Researcher: The binder covers a helix face, neighbouring strands and nearby loops on a DUF4304 domain-containing protein from Streptosporangiaceae. It is an antibody Fv, with heavy (HC) and light (LC) chains each numbered sequentially.

The target: MGDDDFGHLKRLVSELGSMGLHARLVRNQSGRPYVRVINPKATSLSEHVMCRSEDYYWWSWGEPMHTTQDPAGAATKVARVLAAVGE

The starting binder: VH: QVQLVQSGAEVKKPGSSVKVSCKASGGTFSDFVIGWVRQAPGQGLEWVGSVYPIDGTTNYARKFQGRVTITADKSSNIAYMELTSLRFEDTAVYYCARMYQKEDGNVIEESEGSYEVWGQGTTVTVSS VL: QSALTQPPSASGSPGQSVTISCTGTYNDVEDYNLVSWYQQHAGKVPKLMIFETSKRPSGVPDRFSGSKSGNTASLTVSGLQAEDEADYYCSSYEGFSGYYVFGGGTKLTVL

Backbone model:
Amino acid sequence: MGDDDFGHLKRLVSELGSMGLHARLVRNQSGRPYVRVINPKATSLSEHVMCRSEDYYWWSWGEPMHTTQDPAGAATKVARVLAAVGE
Amino acid sequence: QVQLVQSGAEVKKPGSSVKVSCKASGGTFSDFVIGWVRQAPGQGLEWVGSVYPIDGTTNYARKFQGRVTITADKSSNIAYMELTSLRFEDTAVYYCARMYQKEDGNVIEESEGSYEVWGQGTTVTVSS
Amino acid sequence: QSALTQPPSASGSPGQSVTISCTGTYNDVEDYNLVSWYQQHAGKVPKLMIFETSKRPSGVPDRFSGSKSGNTASLTVSGLQAEDEADYYCSSYEGFSGYYVFGGGTKLTVL
């Protein structure tokens, strides 16, 4: 888990914030970083997003989500899951 | 400058319940994880649990699962910890604390379990 | 008994360095276990001295330093002063329980 993972998550947080979602870059006490994202208009709708050294963003349930080369596209996917865009 | 102000001391009988409040003043509350830590007389610090006021998500230490309820009221900037079925060994000072955050550019970073701002503590005494 | 083990006491003379250890039961092959350190003077609320293993909050003197090797974190107090006499607690994430835990505490005495 290198600095590249942290940087990819930081870019994702920035994109999520620009879409009006509540997003934080969290470093847990085990040192593993993740993004906590919440739809501020429906706060029961939240997700955690991770990044592994496989160049992908990952859902917290272990499914690959999107390439880290496209953080804006990843943010769009998160927004759809949280019903924040077009819903 | 943010301060966490807790409710006053409580004297309770065994088997009863106590609800301690923690109010932020001089700053924001709802964007931070709020933790609860207790300290029995002459003993060390013991984590009780936490709440994230934005979505109400809680985590409880296994020891307290089933007896503790931690809540937050976003509109009033107050968090609560309720402990039920009180025992003599629940006599302690109960602290609330706010998790560390850092702004780095336009991104807010958090460090889990790193409590920077502490309330003054609430003494709960369980006696018959 | 805490999952984080600290010595119950430590001591040093003014001007010396003292190191307090905090040892966890488990260690991953990756170095992601972050440790916080708290200082508590008698009758006072805890104060965060170190977070993320080695970082100091604003206002904490640089004579307080933190480090980690394997499953043992260390708080080092250099240039020991009388005011450093206090209880010191480490805290971290306990991997099997999934909870935040405190070490049992170390009473630092300045001789």

Modeller: That surface is rich in positive charge, and the long HC CDR3 loop pairs with one of its strands. Residues marked HC or LC are the binder's; the rest are the target's. The structures, and whether a mutation helps or hurts, are computed rather than measured.

Researcher: How does HC glycine 113 to leucine affect complex formation?

Modeller: It is predicted to be strongly disfavoured. HC Gly113, in CDR3, only grazes Gln29, and the variant has no reliable placement. The loop may need glycine's small size or flexibility. The starting design remains the incumbent, the best so far.

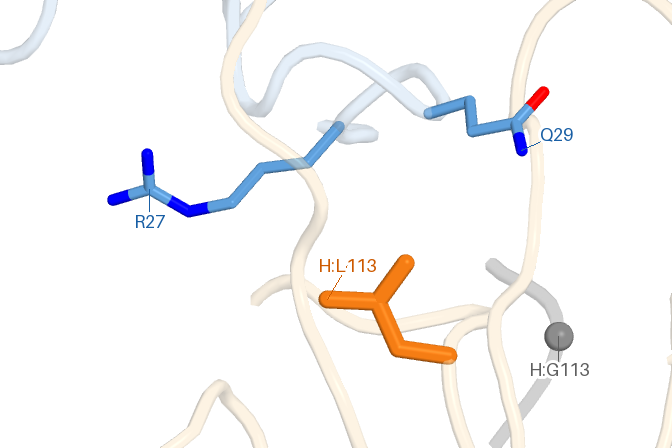
HC glycine 113 to leucine near Arg27 and Gln29, with the old side chain gray, the new orange and target residues blue. The close-ups each come from a single predicted structure, whose polar contacts are dashed; a bond that most other predictions lack is treated as absent in the text.

Researcher: Could HC isoleucine 108 to tyrosine boost binding?

Modeller: No, predicted binding falls sharply, so the mutation is dropped. HC Ile108, in CDR3, rests against Arg24 and pairs backbones with Leu25. Tyrosine yields no dependable pose; perhaps the ring suits this strand pairing poorly.

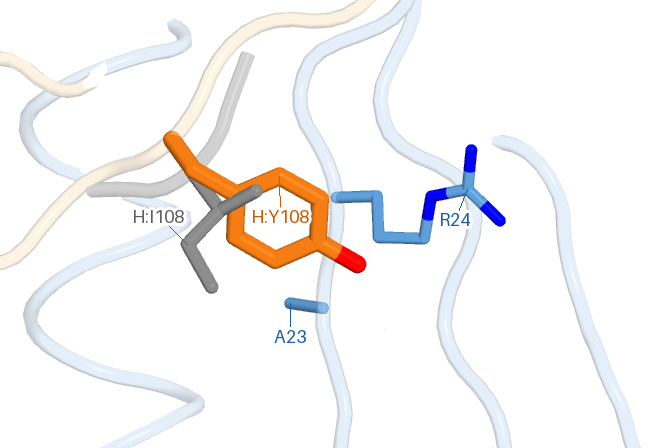
HC isoleucine 108 to tyrosine beside Ala23 and Arg24.

Researcher: Does the LC serine 97 to glycine variant lose affinity?

Modeller: No, it gains predicted affinity and becomes the incumbent. Neither residue at this CDR3 position keeps steady contact with the target, so contacts don't explain the gain.

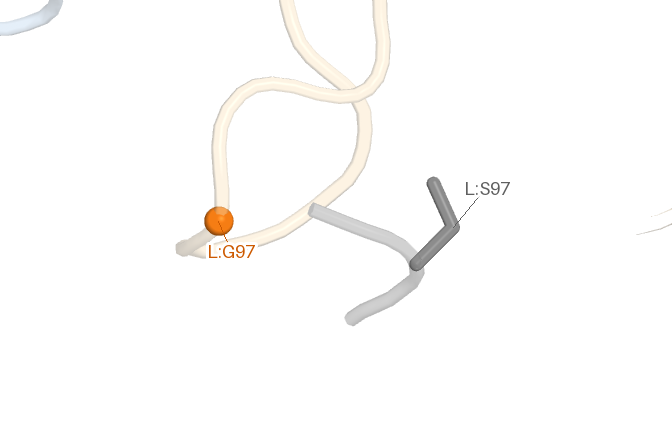
LC serine 97 to glycine, with the old binder overlaid on the new pose.

Researcher: Does LC tyrosine 93 to asparagine hold the target more firmly than the incumbent does?

Modeller: No, about as firmly in the prediction, so tyrosine stays. Both CDR3 residues lie against Gln29. Asparagine adds a backbone hydrogen bond there, while HC Asp55 loses contact with Thr43.

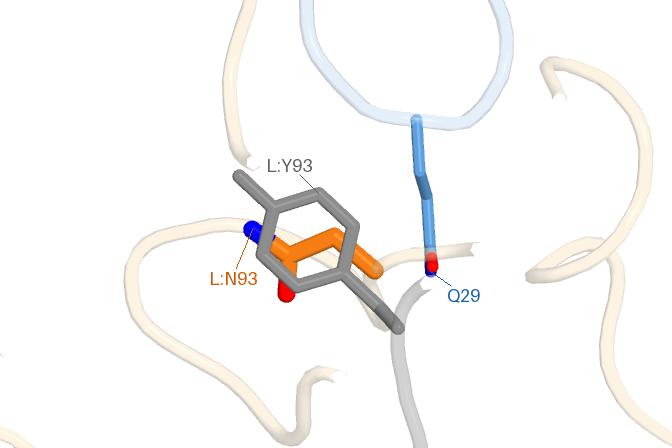
LC tyrosine 93 to asparagine beside Gln29.

Researcher: What does HC valine 107 to alanine do to complex formation?

Modeller: It is predicted to be heavily disfavoured, so valine stays. HC Val107, in CDR3, nestles among Lys10, Val13 and Ser14 on the helix and Leu25 on the strand. Alanine gives no trustworthy pose, probably because one methyl group cannot fill that space.

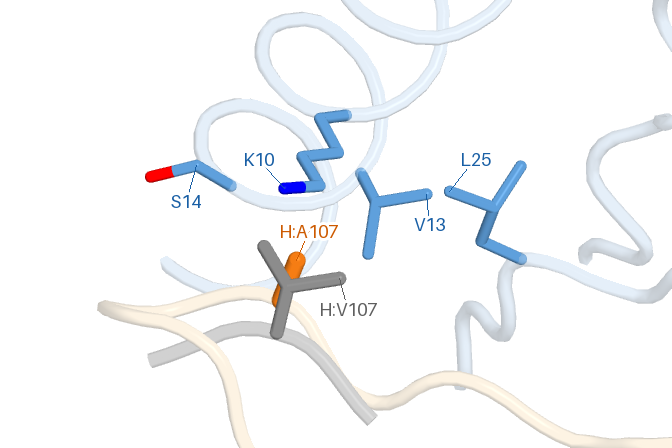
HC valine 107 to alanine among Lys10, Val13, Ser14 and Leu25.

Researcher: Could HC glutamate 112 to serine strengthen binding?

Modeller: No, modelled binding is far weaker, and the incumbent stands. HC Glu112, in CDR3, touches Val26 and Asn28 and hydrogen-bonds to Tyr34 and the backbones of Arg27 and Gln29. The variant cannot be placed reliably; serine is presumably too short to span those partners.

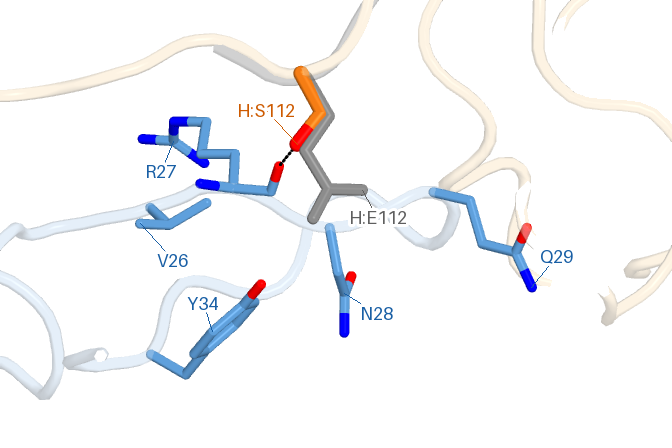
HC glutamate 112 to serine with Val26, Arg27, Asn28, Gln29 and Tyr34.

Researcher: Does HC isoleucine 108 to tyrosine lose affinity in a trial that now includes LC Gly97?

Modeller: Yes, much predicted affinity is lost, and isoleucine stays. This time tyrosine keeps both the Arg24 packing and the Leu25 backbone bond, so the contacts leave the loss unexplained.

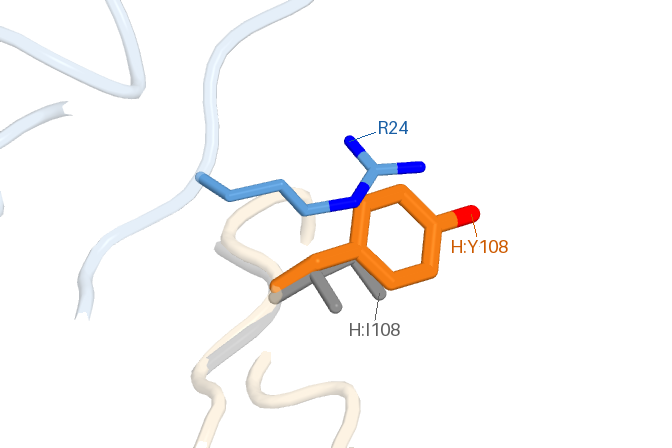
HC isoleucine 108 to tyrosine beside Arg24.

Researcher: I'm curious whether LC glutamate 52 to glutamine leaves the target bound more firmly.

Modeller: No, far less firmly by prediction, so it is discarded. LC Glu52, in CDR2, forms a salt bridge with Arg27, whereas the variant has no settled pose. Glutamine is similar in size but neutral, which suggests the charge matters.

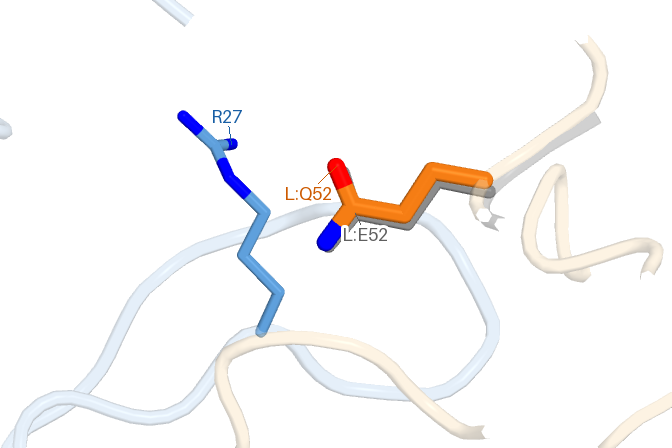
LC glutamate 52 to glutamine near Arg27, with the variant overlaid on the earlier pose.

Researcher: How does complex formation respond to LC tyrosine 32 to asparagine?

Modeller: It is predicted to be favoured, making this the incumbent. The CDR1 tyrosine leans on Ser30 and shares a backbone bond with it; asparagine only brushes Gln29 and Ser30. HC Ile54 gains a backbone hydrogen bond to Thr43, while packing is lost between HC Asp55 and Thr43 and between LC Leu34 and Gln29. These shifts offer no clear cause.

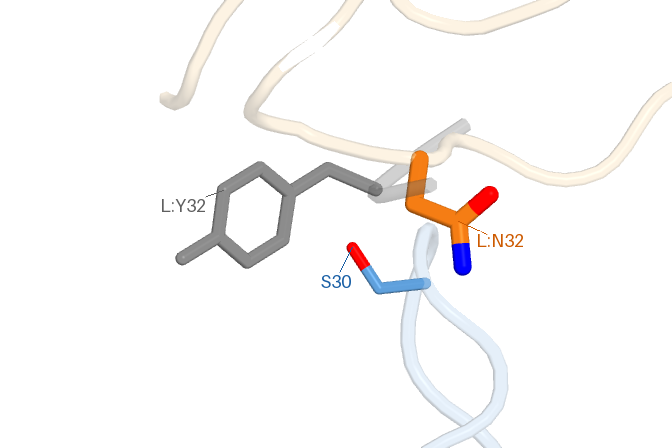
LC tyrosine 32 to asparagine beside Ser30.

Researcher: Could LC tyrosine 100 to glutamate boost binding?

Modeller: No, it is expected to reduce binding and is dropped. Neither CDR3 residue steadily touches the target. HC Asp55 regains Thr43, but HC Glu112 loses its bond to the Gln29 backbone, so the effect may be indirect.

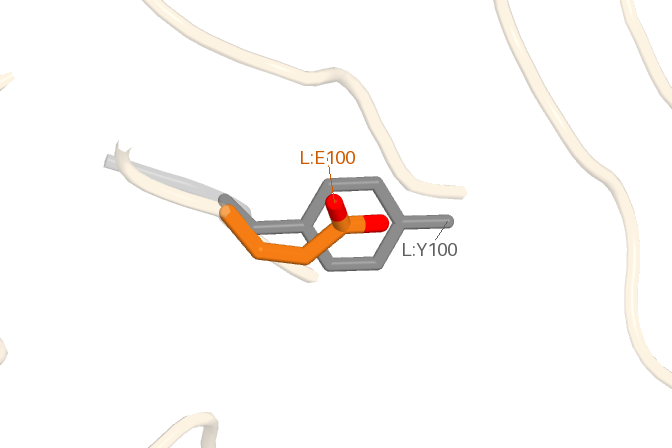
LC tyrosine 100 to glutamate, with no target residue close enough to draw.

Researcher: Does LC phenylalanine 96 to tyrosine cost affinity?

Modeller: No, predicted affinity is roughly preserved, and the incumbent stays. This CDR3 phenylalanine only skims Gln29, and tyrosine's added hydroxyl finds no lasting target partner.

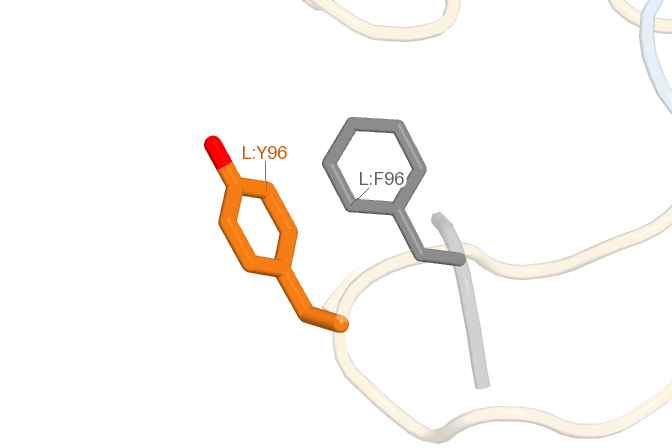
LC phenylalanine 96 to tyrosine, with the old binder overlaid on the new pose.

Researcher: Is the target held more firmly with HC aspartate 104 to lysine?

Modeller: No, far less firmly as modelled, so aspartate stays. HC Asp104, in CDR3, forms a salt bridge with Lys10; lysine hardly meets that residue and probably repels it. HC Ile54 also loses Ile38, and Gln29 loses contacts with HC Glu112 and LC Asn33 while regaining LC Leu34.

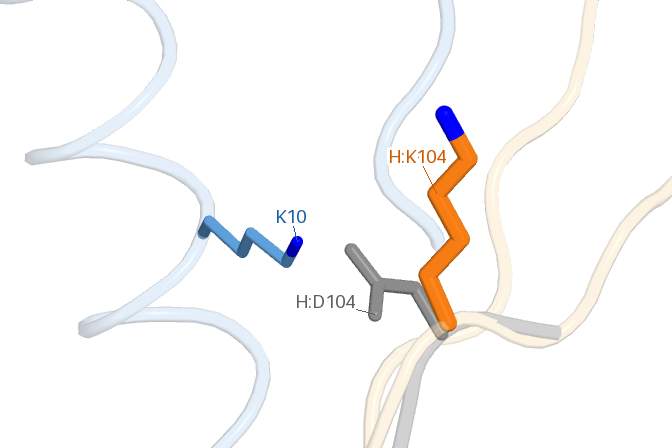
HC aspartate 104 to lysine beside Lys10.

Researcher: What is the outcome of HC glutamate 116 to aspartate for complex formation?

Modeller: It is predicted to be favoured, and this becomes the incumbent. The CDR3 side chain shortens and keeps its charge, with no steady target contact either way. Gln29 gains packing from LC Leu34 but loses hydrogen bonds with HC Glu112 and LC Gly95, so the benefit has no obvious source.

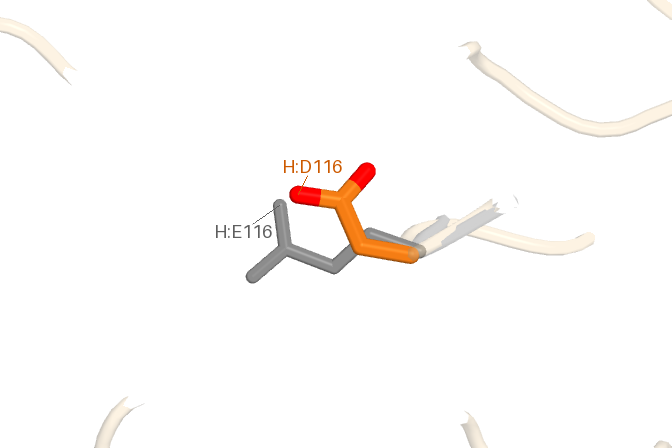
HC glutamate 116 to aspartate, with no target residue close enough to draw.

Researcher: Could LC asparagine 33 to aspartate improve binding?

Modeller: No, computed binding drops steeply, so asparagine stays. It scarcely reaches Gln29 and Ser30 from CDR1, whereas aspartate pairs backbones with Gln29 and presses against Ser30 and Gly31. LC Leu34 and LC Gly95 gain contacts too. However, HC Glu109 loses its Lys10 salt bridge, and HC Glu112 loses Arg27 and Asn28. The LC may gain its grip at the HC's expense.

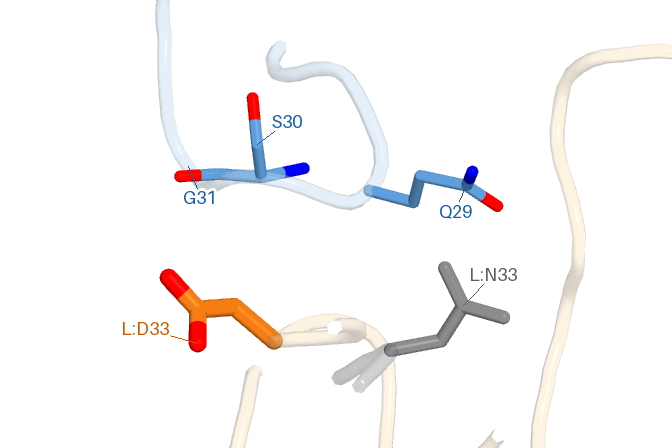
LC asparagine 33 to aspartate near Gln29, Ser30 and Gly31, with the old binder overlaid on the new pose.

Researcher: Does the HC tyrosine 52 to glycine variant lose affinity?

Modeller: Yes, the predicted loss is large, and tyrosine is kept. From CDR2 it hydrogen-bonds to His22 and Arg36 and lies against Arg36 and Ile38. Glycine, lacking a side chain, keeps none of this.

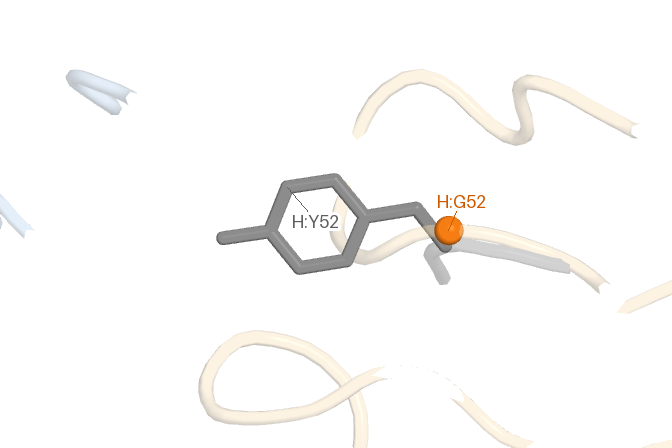
HC tyrosine 52 to glycine, with the old binder overlaid on the new pose.

Researcher: Does HC glutamate 110 to histidine leave the target bound more firmly?

Modeller: No, far less firmly in the prediction, so glutamate stays. This CDR3 residue forms salt bridges with Arg24 and Arg36 and pairs backbones with Leu25 and Arg27. Histidine keeps only the Arg27 bond and packing against Val26, probably for want of negative charge. HC Tyr52 also loses Ile38, and HC Val107 loses Ser14.

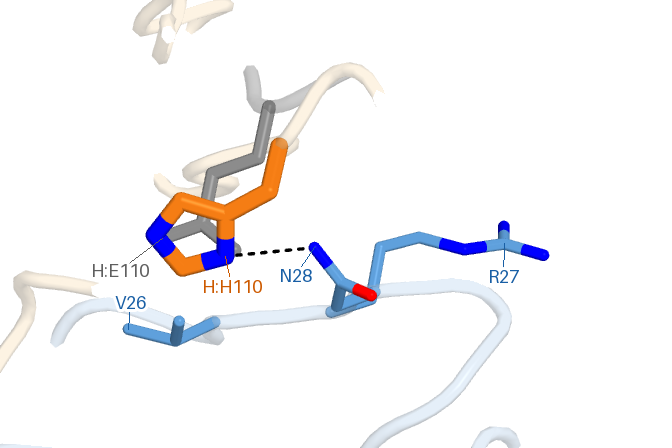
HC glutamate 110 to histidine near Val26, Arg27 and Asn28, with the old binder overlaid on the new pose.

Researcher: Which design is best overall?

Modeller: The one carrying LC Gly97, LC Asn32 and HC Asp116. It is predicted to bind far better than the start, with a confidently modelled interface.

Its sequence: VH: QVQLVQSGAEVKKPGSSVKVSCKASGGTFSDFVIGWVRQAPGQGLEWVGSVYPIDGTTNYARKFQGRVTITADKSSNIAYMELTSLRFEDTAVYYCARMYQKEDGNVIEESEGSYDVWGQGTTVTVSS VL: QSALTQPPSASGSPGQSVTISCTGTYNDVEDNNLVSWYQQHAGKVPKLMIFETSKRPSGVPDRFSGSKSGNTASLTVSGLQAEDEADYYCSSYEGFGGYYVFGGGTKLTVL

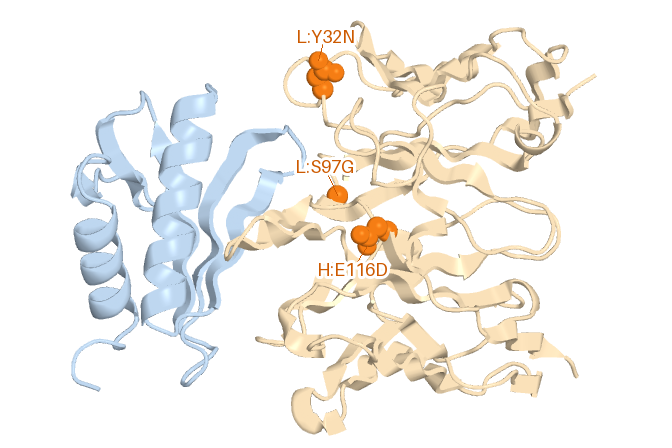
The final complex, with the target pale blue, the binder pale orange and side chains that differ from the start as orange spheres.

Researcher: What does this target want from a binder?

Modeller: The predictions favour acidic side chains facing its positive charges: HC Asp104 at Lys10, HC Glu110 at Arg24 and Arg36, and LC Glu52 at Arg27. They favour HC CDR3 paired along the strand, with branched hydrophobic residues at HC Val107 and HC Ile108, a long polar reach from HC Glu112 to Tyr34, and little bulk at HC Gly113. HC Tyr52 supplies a ring and hydroxyl beside His22, Arg36 and Ile38.

They argue against neutralising or reversing those acids, trimming the anchoring side chains, or enlarging HC Ile108 or HC Gly113. The predicted gains come from smaller residues that make little direct contact, while extra contacts around Gln29 are no guarantee of improvement.